Interviewer: The target is Immunity protein 51 from Agromyces, or possibly one domain of it: MAVFDESANDSTSYPPCVLHDARGESGQVFLAFSETAYTTLGALGYPTDGHAMRSFVIAAREHAGLDGEPDNIVYEAEFDQCFLIIDDLAAADTTASVISRAFDDPSTLERIASAATEHSR

The starting binder is a nanobody of 119 residues: QVQLQESGGGLVQSGGSLRLSCAASRNISSFLSMGWYRQAPGNQRELVASIYFPGDTKYVDSVKGRFTISRDIAENTVYLQMNSLNPEDTAVYYCKGLLVLGRGRYRYWGKGTQVTVSS

Modelled complex:
């Protein structure tokens, strides 16, 4: 069976996040971001590479009162995108929900992007 | 133990087309992302195009509308269709793959294939 099956992606529960439940394969859940996530942040002047997205997600989790880099989340940041590799569905849902709510509120999104910029210094 | 091998490079006249292939020794559906980078003499290696989870593609602005990345899972191959080539596209083109196995994260690069576009 293919490990990566695009038809099994959940892009609707927590836009702009996309979840892929690979627990039947690797024991993990993958979380990524649609191009809309990157372009929305870019419109605010925030960098759109994967390293910047990693910083944004850390800041978003911290804004919600969560540990930005807990042991059950691995950030895989590249020049073009960031993936989260997460040990369990609950942690994946929580992270995706935090991000999705931030993208629904422009003032919250701007505050998190500002905090993310300070973390990357 | 994963190997990526590029092919399809060569010399082509300006305005021409080439199709690059990257054959993988492992099922390409197991990669979270695969992509093409290029490096011209004296420059750093730059992203050209990638195809990645969740199924999206990304292109550097200078190739948008001219290049298309695609994959053929049955052939374990990723392609870069390059149309309307110009001399600024001259570079060594490298295939890259990101594989995740458990907590292991593995980045693989091919050896590269030369593309030369003459005026």

Where does it sit?

Designer: On a face built largely from strands. Target V18, F30, F83 and I85 offer hydrophobic surface, with acidic E6, E76, E78, D80 and D87 nearby. The binder's CDR2 sets F53 among the hydrophobic residues, while CDR3 brings K96, R103, R105 and R107 to the acids. Numbering is sequential along each chain, not an antibody scheme. All structures and binding changes here are computed, and none is confirmed by measurement.

Interviewer: Does L32Y/S33T leave it binding better or worse?

Designer: Worse, by prediction. In CDR1, L32 rests on target F30 and F83, and S33 hydrogen-bonds to target Q81. Both replacements are bulkier and may crowd the site, but the variant has no reliable pose to show that. The start remains the parent sequence.

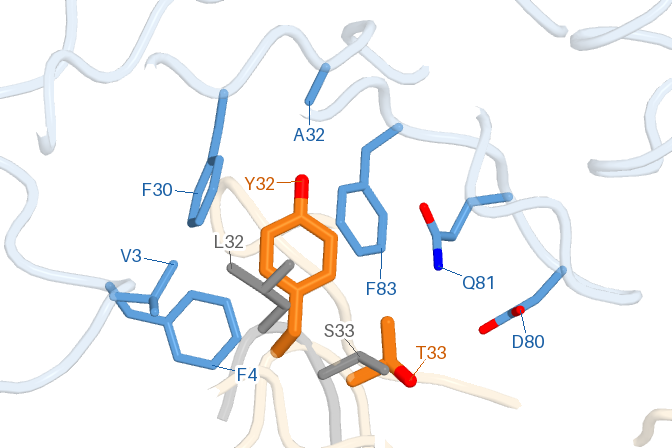
L32Y/S33T near target F30, Q81 and F83, with old side chains gray, new ones orange and target residues blue. Here and below, any dashes link polar atoms that lie close in one sampled model; some don't hold up in repeat predictions, and the text doesn't count them.

Interviewer: Which direction does affinity move with S33G/D56I/K58R?

Designer: Upward, in the prediction. G33 gives up the bond to target Q81. In CDR2, I56 trades a barely engaged acid for hydrophobic contact with target V18. R58 keeps lysine's bond to the target D80 backbone and adds a salt bridge to E35, packing on Y38 and a bond to the T48 backbone. Those gains plausibly outweigh the loss, though no mutation is isolated. This becomes the parent sequence.

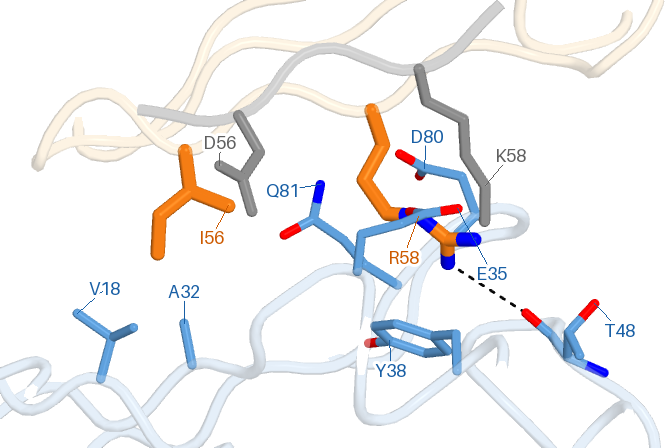
D56I and K58R with target V18, E35, Y38, T48 and D80.

Interviewer: Can I order Y52H/L98N without worrying about losing binding?

Designer: No, binding is predicted to drop. Y52 in CDR2 and L98 in CDR3 both lie against target F83. More polar side chains probably suit that ring poorly, although the new pose is too uncertain to tell. The parent sequence stays.

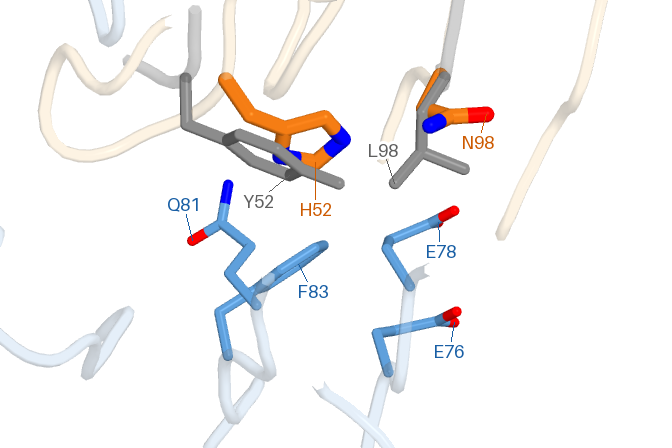
Y52H/L98N near target E76, E78, Q81 and F83.

Interviewer: Would it bind better or worse after V100I?

Designer: Neither; predicted binding is similar. V100 in CDR3 leans on target I85, whereas isoleucine only grazes F30 and I85. The extra carbon seems to buy nothing, and valine stays.

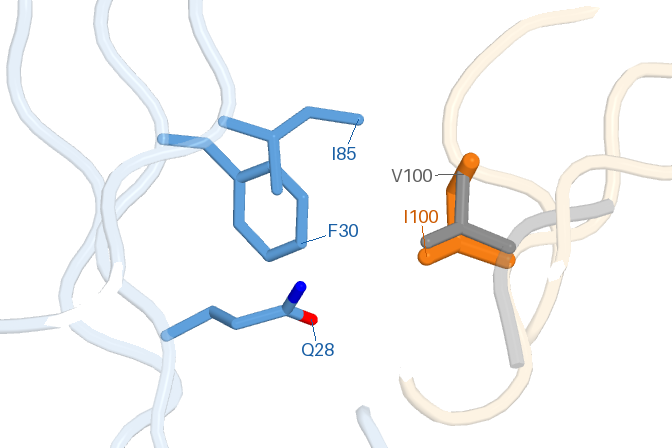
V100I with target Q28, F30 and I85.

Interviewer: Tell me what S50T does to affinity.

Designer: It lowers predicted affinity. S50 in CDR2 hydrogen-bonds to target D80. Threonine retains a hydroxyl, yet no dependable pose emerges. There may be no room for its added methyl, so serine is kept.

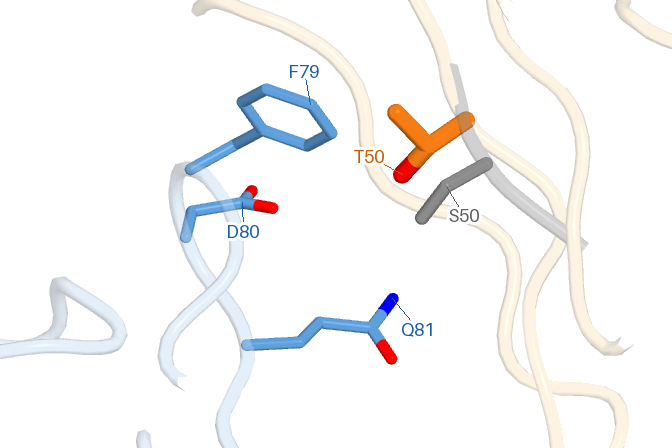
S50T beside target F79, D80 and Q81.

Interviewer: Does Y52R/R107N improve recognition of the target?

Designer: No, predicted recognition worsens. The variant removes a ring packed against target Q81 and F83, along with the CDR3 arginine that pairs with target E76 and E78. Either loss could matter, and the placement is too doubtful to read. Neither mutation is kept.

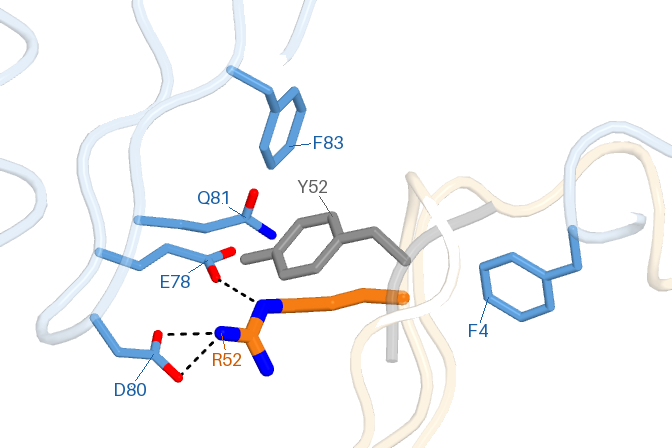
Y52R near target D80, Q81 and F83.

Interviewer: Is binding better or worse with G55V?

Designer: Far better, as modelled. G55 in CDR2 has no lasting contact, while valine packs against target E6. Nearby, binder F53 gains a backbone hydrogen bond to target N9 and binder I56 reaches target F33, although V100 loses its hold on target I85. Valine probably fills a gap and steadies the loop. This single mutation joins the parent sequence.

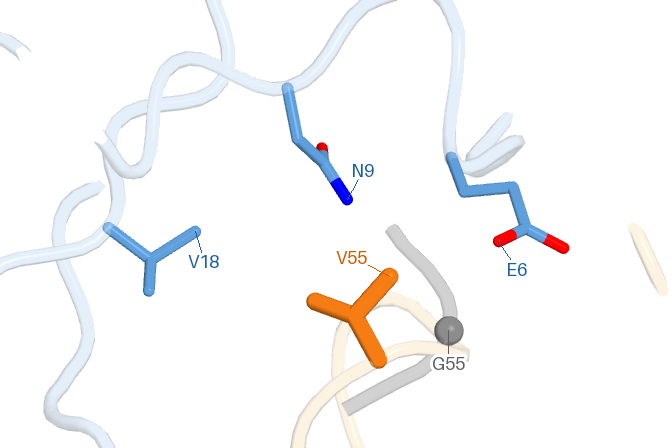
G55V with target E6, N9 and V18.

Interviewer: Which way does affinity go with P54D/R58K?

Designer: Downward, by prediction. D54 loses proline's contact with target F4 and puts a negative charge near target E6, which binder V55 stops packing against. K58 keeps the bonds to the target backbone but loses E35 and Y38, perhaps because lysine lacks arginine's reach and broad, flat tip. Either mutation could be responsible, and the parent sequence stands.

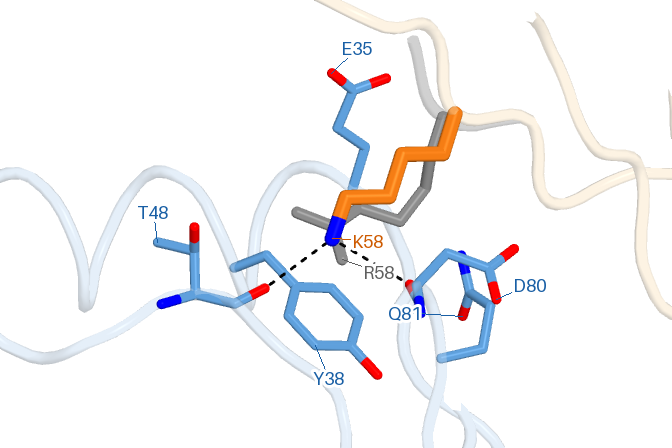
R58K with target E35, Y38, T48 and D80.

Interviewer: Can I order S29D/G102E without risking binding?

Designer: No, a large drop is predicted. In CDR1, D29 preserves the backbone-to-backbone bond with target F4. In CDR3, E102 loses glycine's backbone bond to target Q28 and merely brushes S26. Binder R71 also loses its bond to the target F4 backbone. Added acids may be unwelcome on this acidic surface, or the loop may need glycine's flexibility. Both mutations are dropped.

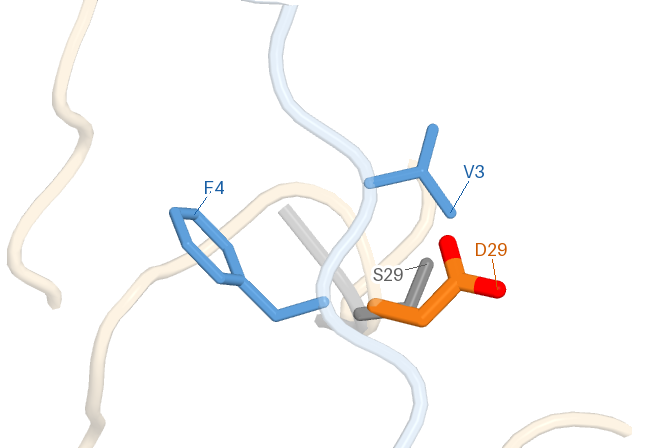
S29D beside target V3 and F4.

Interviewer: Would it bind better or worse after Y52I/P54D?

Designer: Better, according to the prediction. I52 gives up tyrosine's contacts with target D80 and F83, retains Q81 and picks up F79. Binder Y37 and S50 also close on F79, and S50 shifts its hydrogen bond from target D80 to the F79 backbone. D54 bonds to the target E6 backbone, despite their like charges. Since P54D also appears in a losing variant, I suspect the compact, hydrophobic isoleucine helps by making room for F79, but that is unproven. Both enter the parent sequence.

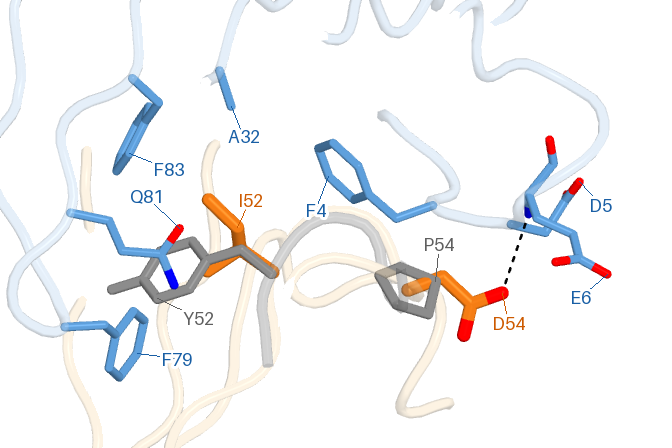
Y52I/P54D with target D5, E6, F79, Q81 and F83.

Interviewer: What does D54G/I56L do to affinity?

Designer: It raises predicted affinity. G54 hardly touches the target, but it removes the like charge beside target E6. L56 retains target V18 and F33, adds A32 and makes a backbone hydrogen bond to Q81. Binder I52 now reaches target F83 too. Less repulsion and a better-shaped hydrophobic side chain could both contribute. This is the new parent sequence.

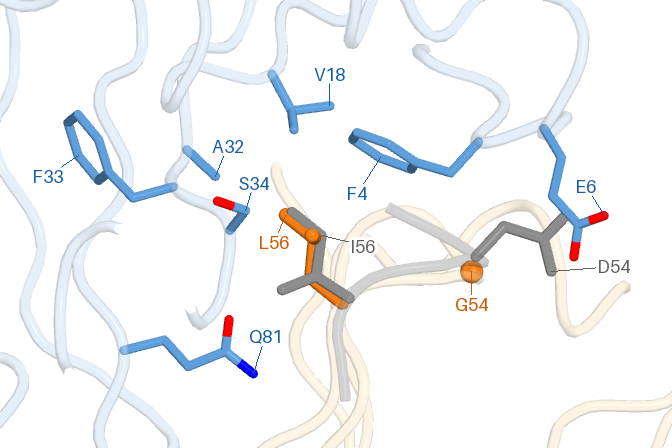
D54G/I56L with target E6, V18, A32, F33 and Q81.

Interviewer: Does G35Y/G102D improve recognition?

Designer: No, it worsens in the prediction. Y35, in CDR1, only skims target F83 for all its size, and D102 loses the backbone bond to target Q28. Binder Y37 and S50 leave target F79 and bond to E78 and D80 respectively. The new polar contacts apparently don't repay the losses, so both glycines stay.

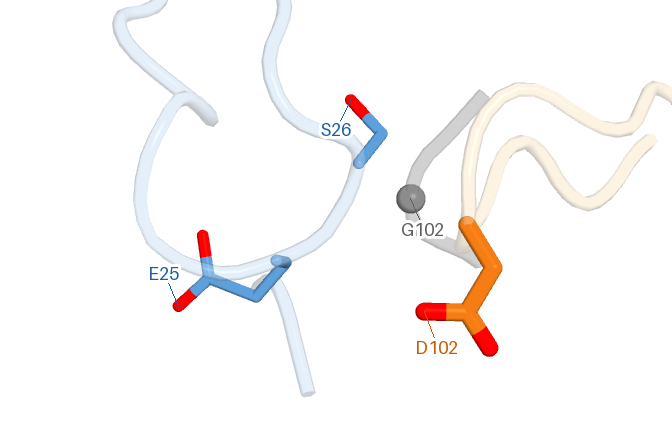
G102D near target E25 and S26, with the old binder laid onto the new pose.

Interviewer: Does S50Y/G102Y/R105Y leave binding better or worse?

Designer: Far worse, as computed. Y50 packs on target Q81 but loses serine's hydrogen bonds to Q81 and the F79 backbone, and binder L47 and I52 also let go of F79. In CDR3, Y105 reduces the salt bridge with target E76 to a hydrogen bond. Y102 loses target Q28 just as the acids do, suggesting that charge alone isn't the trouble there. Blame can't be divided among them, and none is kept.

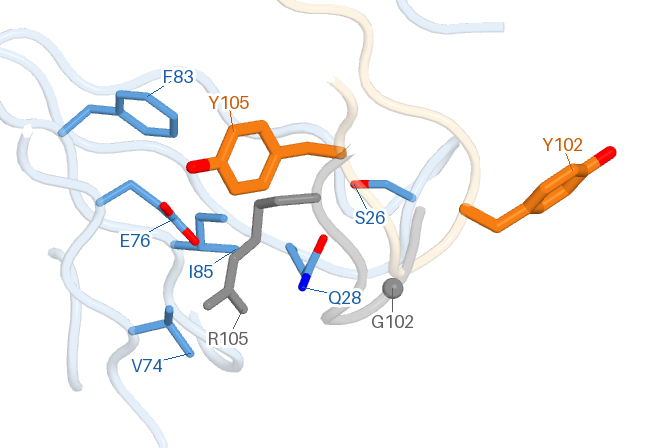
G102Y and R105Y with target S26, Q28, E76 and I85.

Interviewer: Where does affinity move with V55I/K96W?

Designer: Sharply downward, by prediction. I55 still packs on target E6 and adds N9. K96 in CDR3 pairs with target E78 and lies against F79, whereas tryptophan finds no stable contact. Binder Y37, L47 and S50 lose their F79 contacts as well. That points to K96W as the likelier culprit, without isolating it. The parent sequence is unchanged.

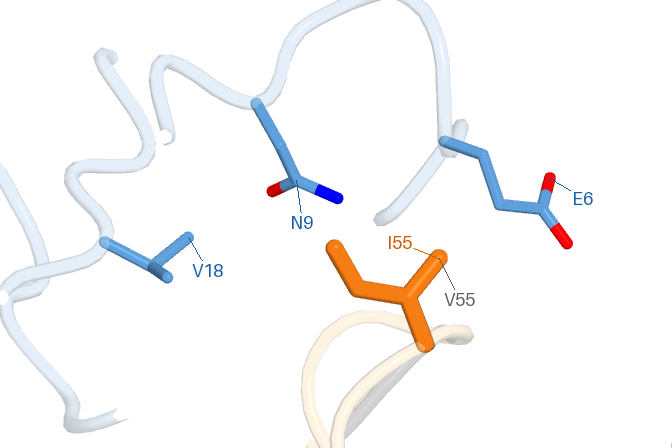
V55I with target E6, N9 and V18.

Interviewer: Can I order F31R/L98E and expect to keep binding?

Designer: No, predicted binding falls steeply. R31 in CDR1 turns a marginal contact with target F4 into a salt bridge with E25. But E98 abandons leucine's packing on target F79 and F83 and sits close to the acidic E76 and E78. Binder S29 and L32 also lose target F4. The new bridge seemingly can't offset the repulsion and lost contacts, so neither mutation goes forward.

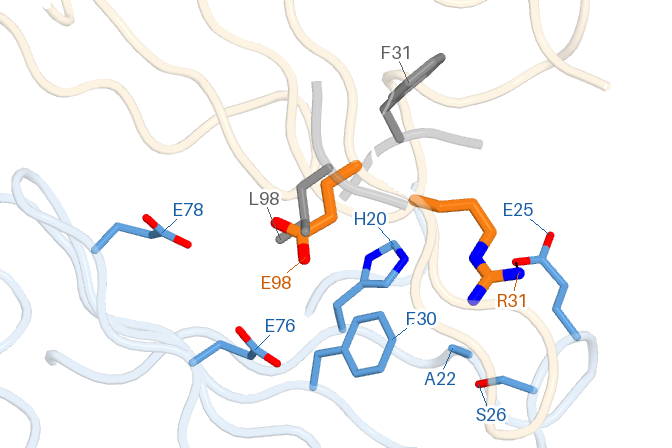
F31R/L98E with target E25, F30, E76 and E78.

Interviewer: Would it bind better or worse after F31P/G33Q/L101I?

Designer: Much worse, the prediction says. P31 makes no steady contact, Q33 only grazes target E78, D80 and F83, and I101 in CDR3 loses leucine's contact with target M1. Binder S29 loses its backbone bond to target F4, and Y37 slips off target F79. Proline may distort CDR1, or glutamine may crowd the site. The parent sequence stays.

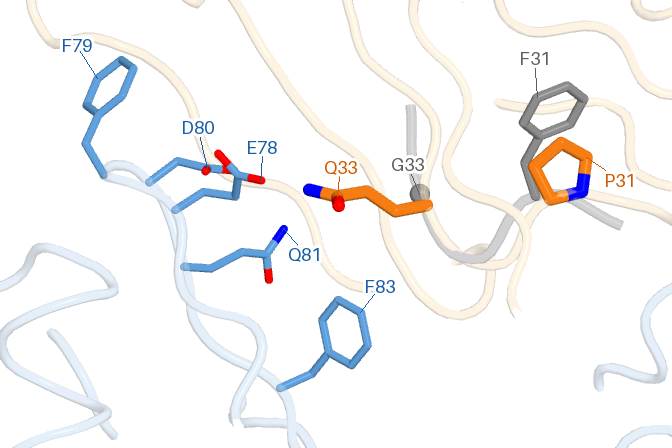
F31P/G33Q with target E78, F79, D80 and F83.

Interviewer: Which design comes out best overall?

Designer: The one carrying S33G/Y52I/P54G/G55V/D56L/K58R. It is predicted to bind far better than the start, with a confidently modelled interface.

Its sequence is: QVQLQESGGGLVQSGGSLRLSCAASRNISSFLGMGWYRQAPGNQRELVASIIFGVLTRYVDSVKGRFTISRDIAENTVYLQMNSLNPEDTAVYYCKGLLVLGRGRYRYWGKGTQVTVSS

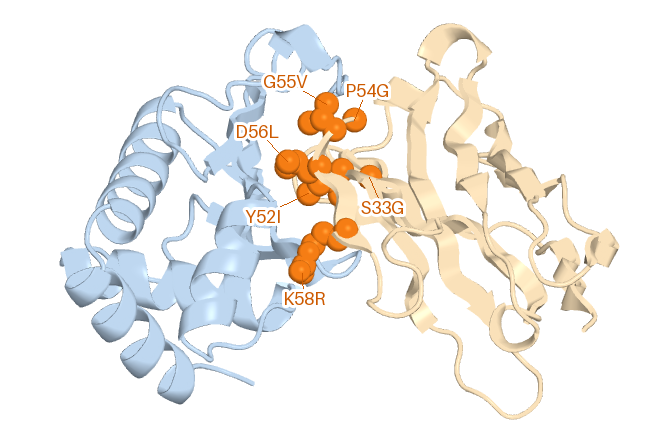
The whole final complex, with the target pale blue, the binder pale orange and side chains that differ from the start as orange spheres.

Interviewer: So what does this target want from a binder?

Designer: The predictions favor a hydrophobic center with positive charges around it. Binder F53 lies among target F4, V18, H20, F30 and A32, though it is never varied. Aliphatic I52 and L98 cover target F79 and F83, with L32 alongside. L56 meets target V18, A32 and F33, and V55 against target E6 is the clearest single gain.

For the target's acids, the predictions favor keeping binder R58 at E35 and D80, R71 at E6, K96 at E78, R103 at D87, and R105 and R107 around E76. They also favor small residues: serine at binder position 50 and glycine at 33, 35, 54 and 102.

They argue against polar or charged replacements at binder positions 52 and 98, against trading away the CDR3 charges, and against changes that break the backbone bonds to target F4 and Q28 or loosen the packing on F79. Most of this rests on combined mutations, so the overall pattern is firmer than the verdict on any one position.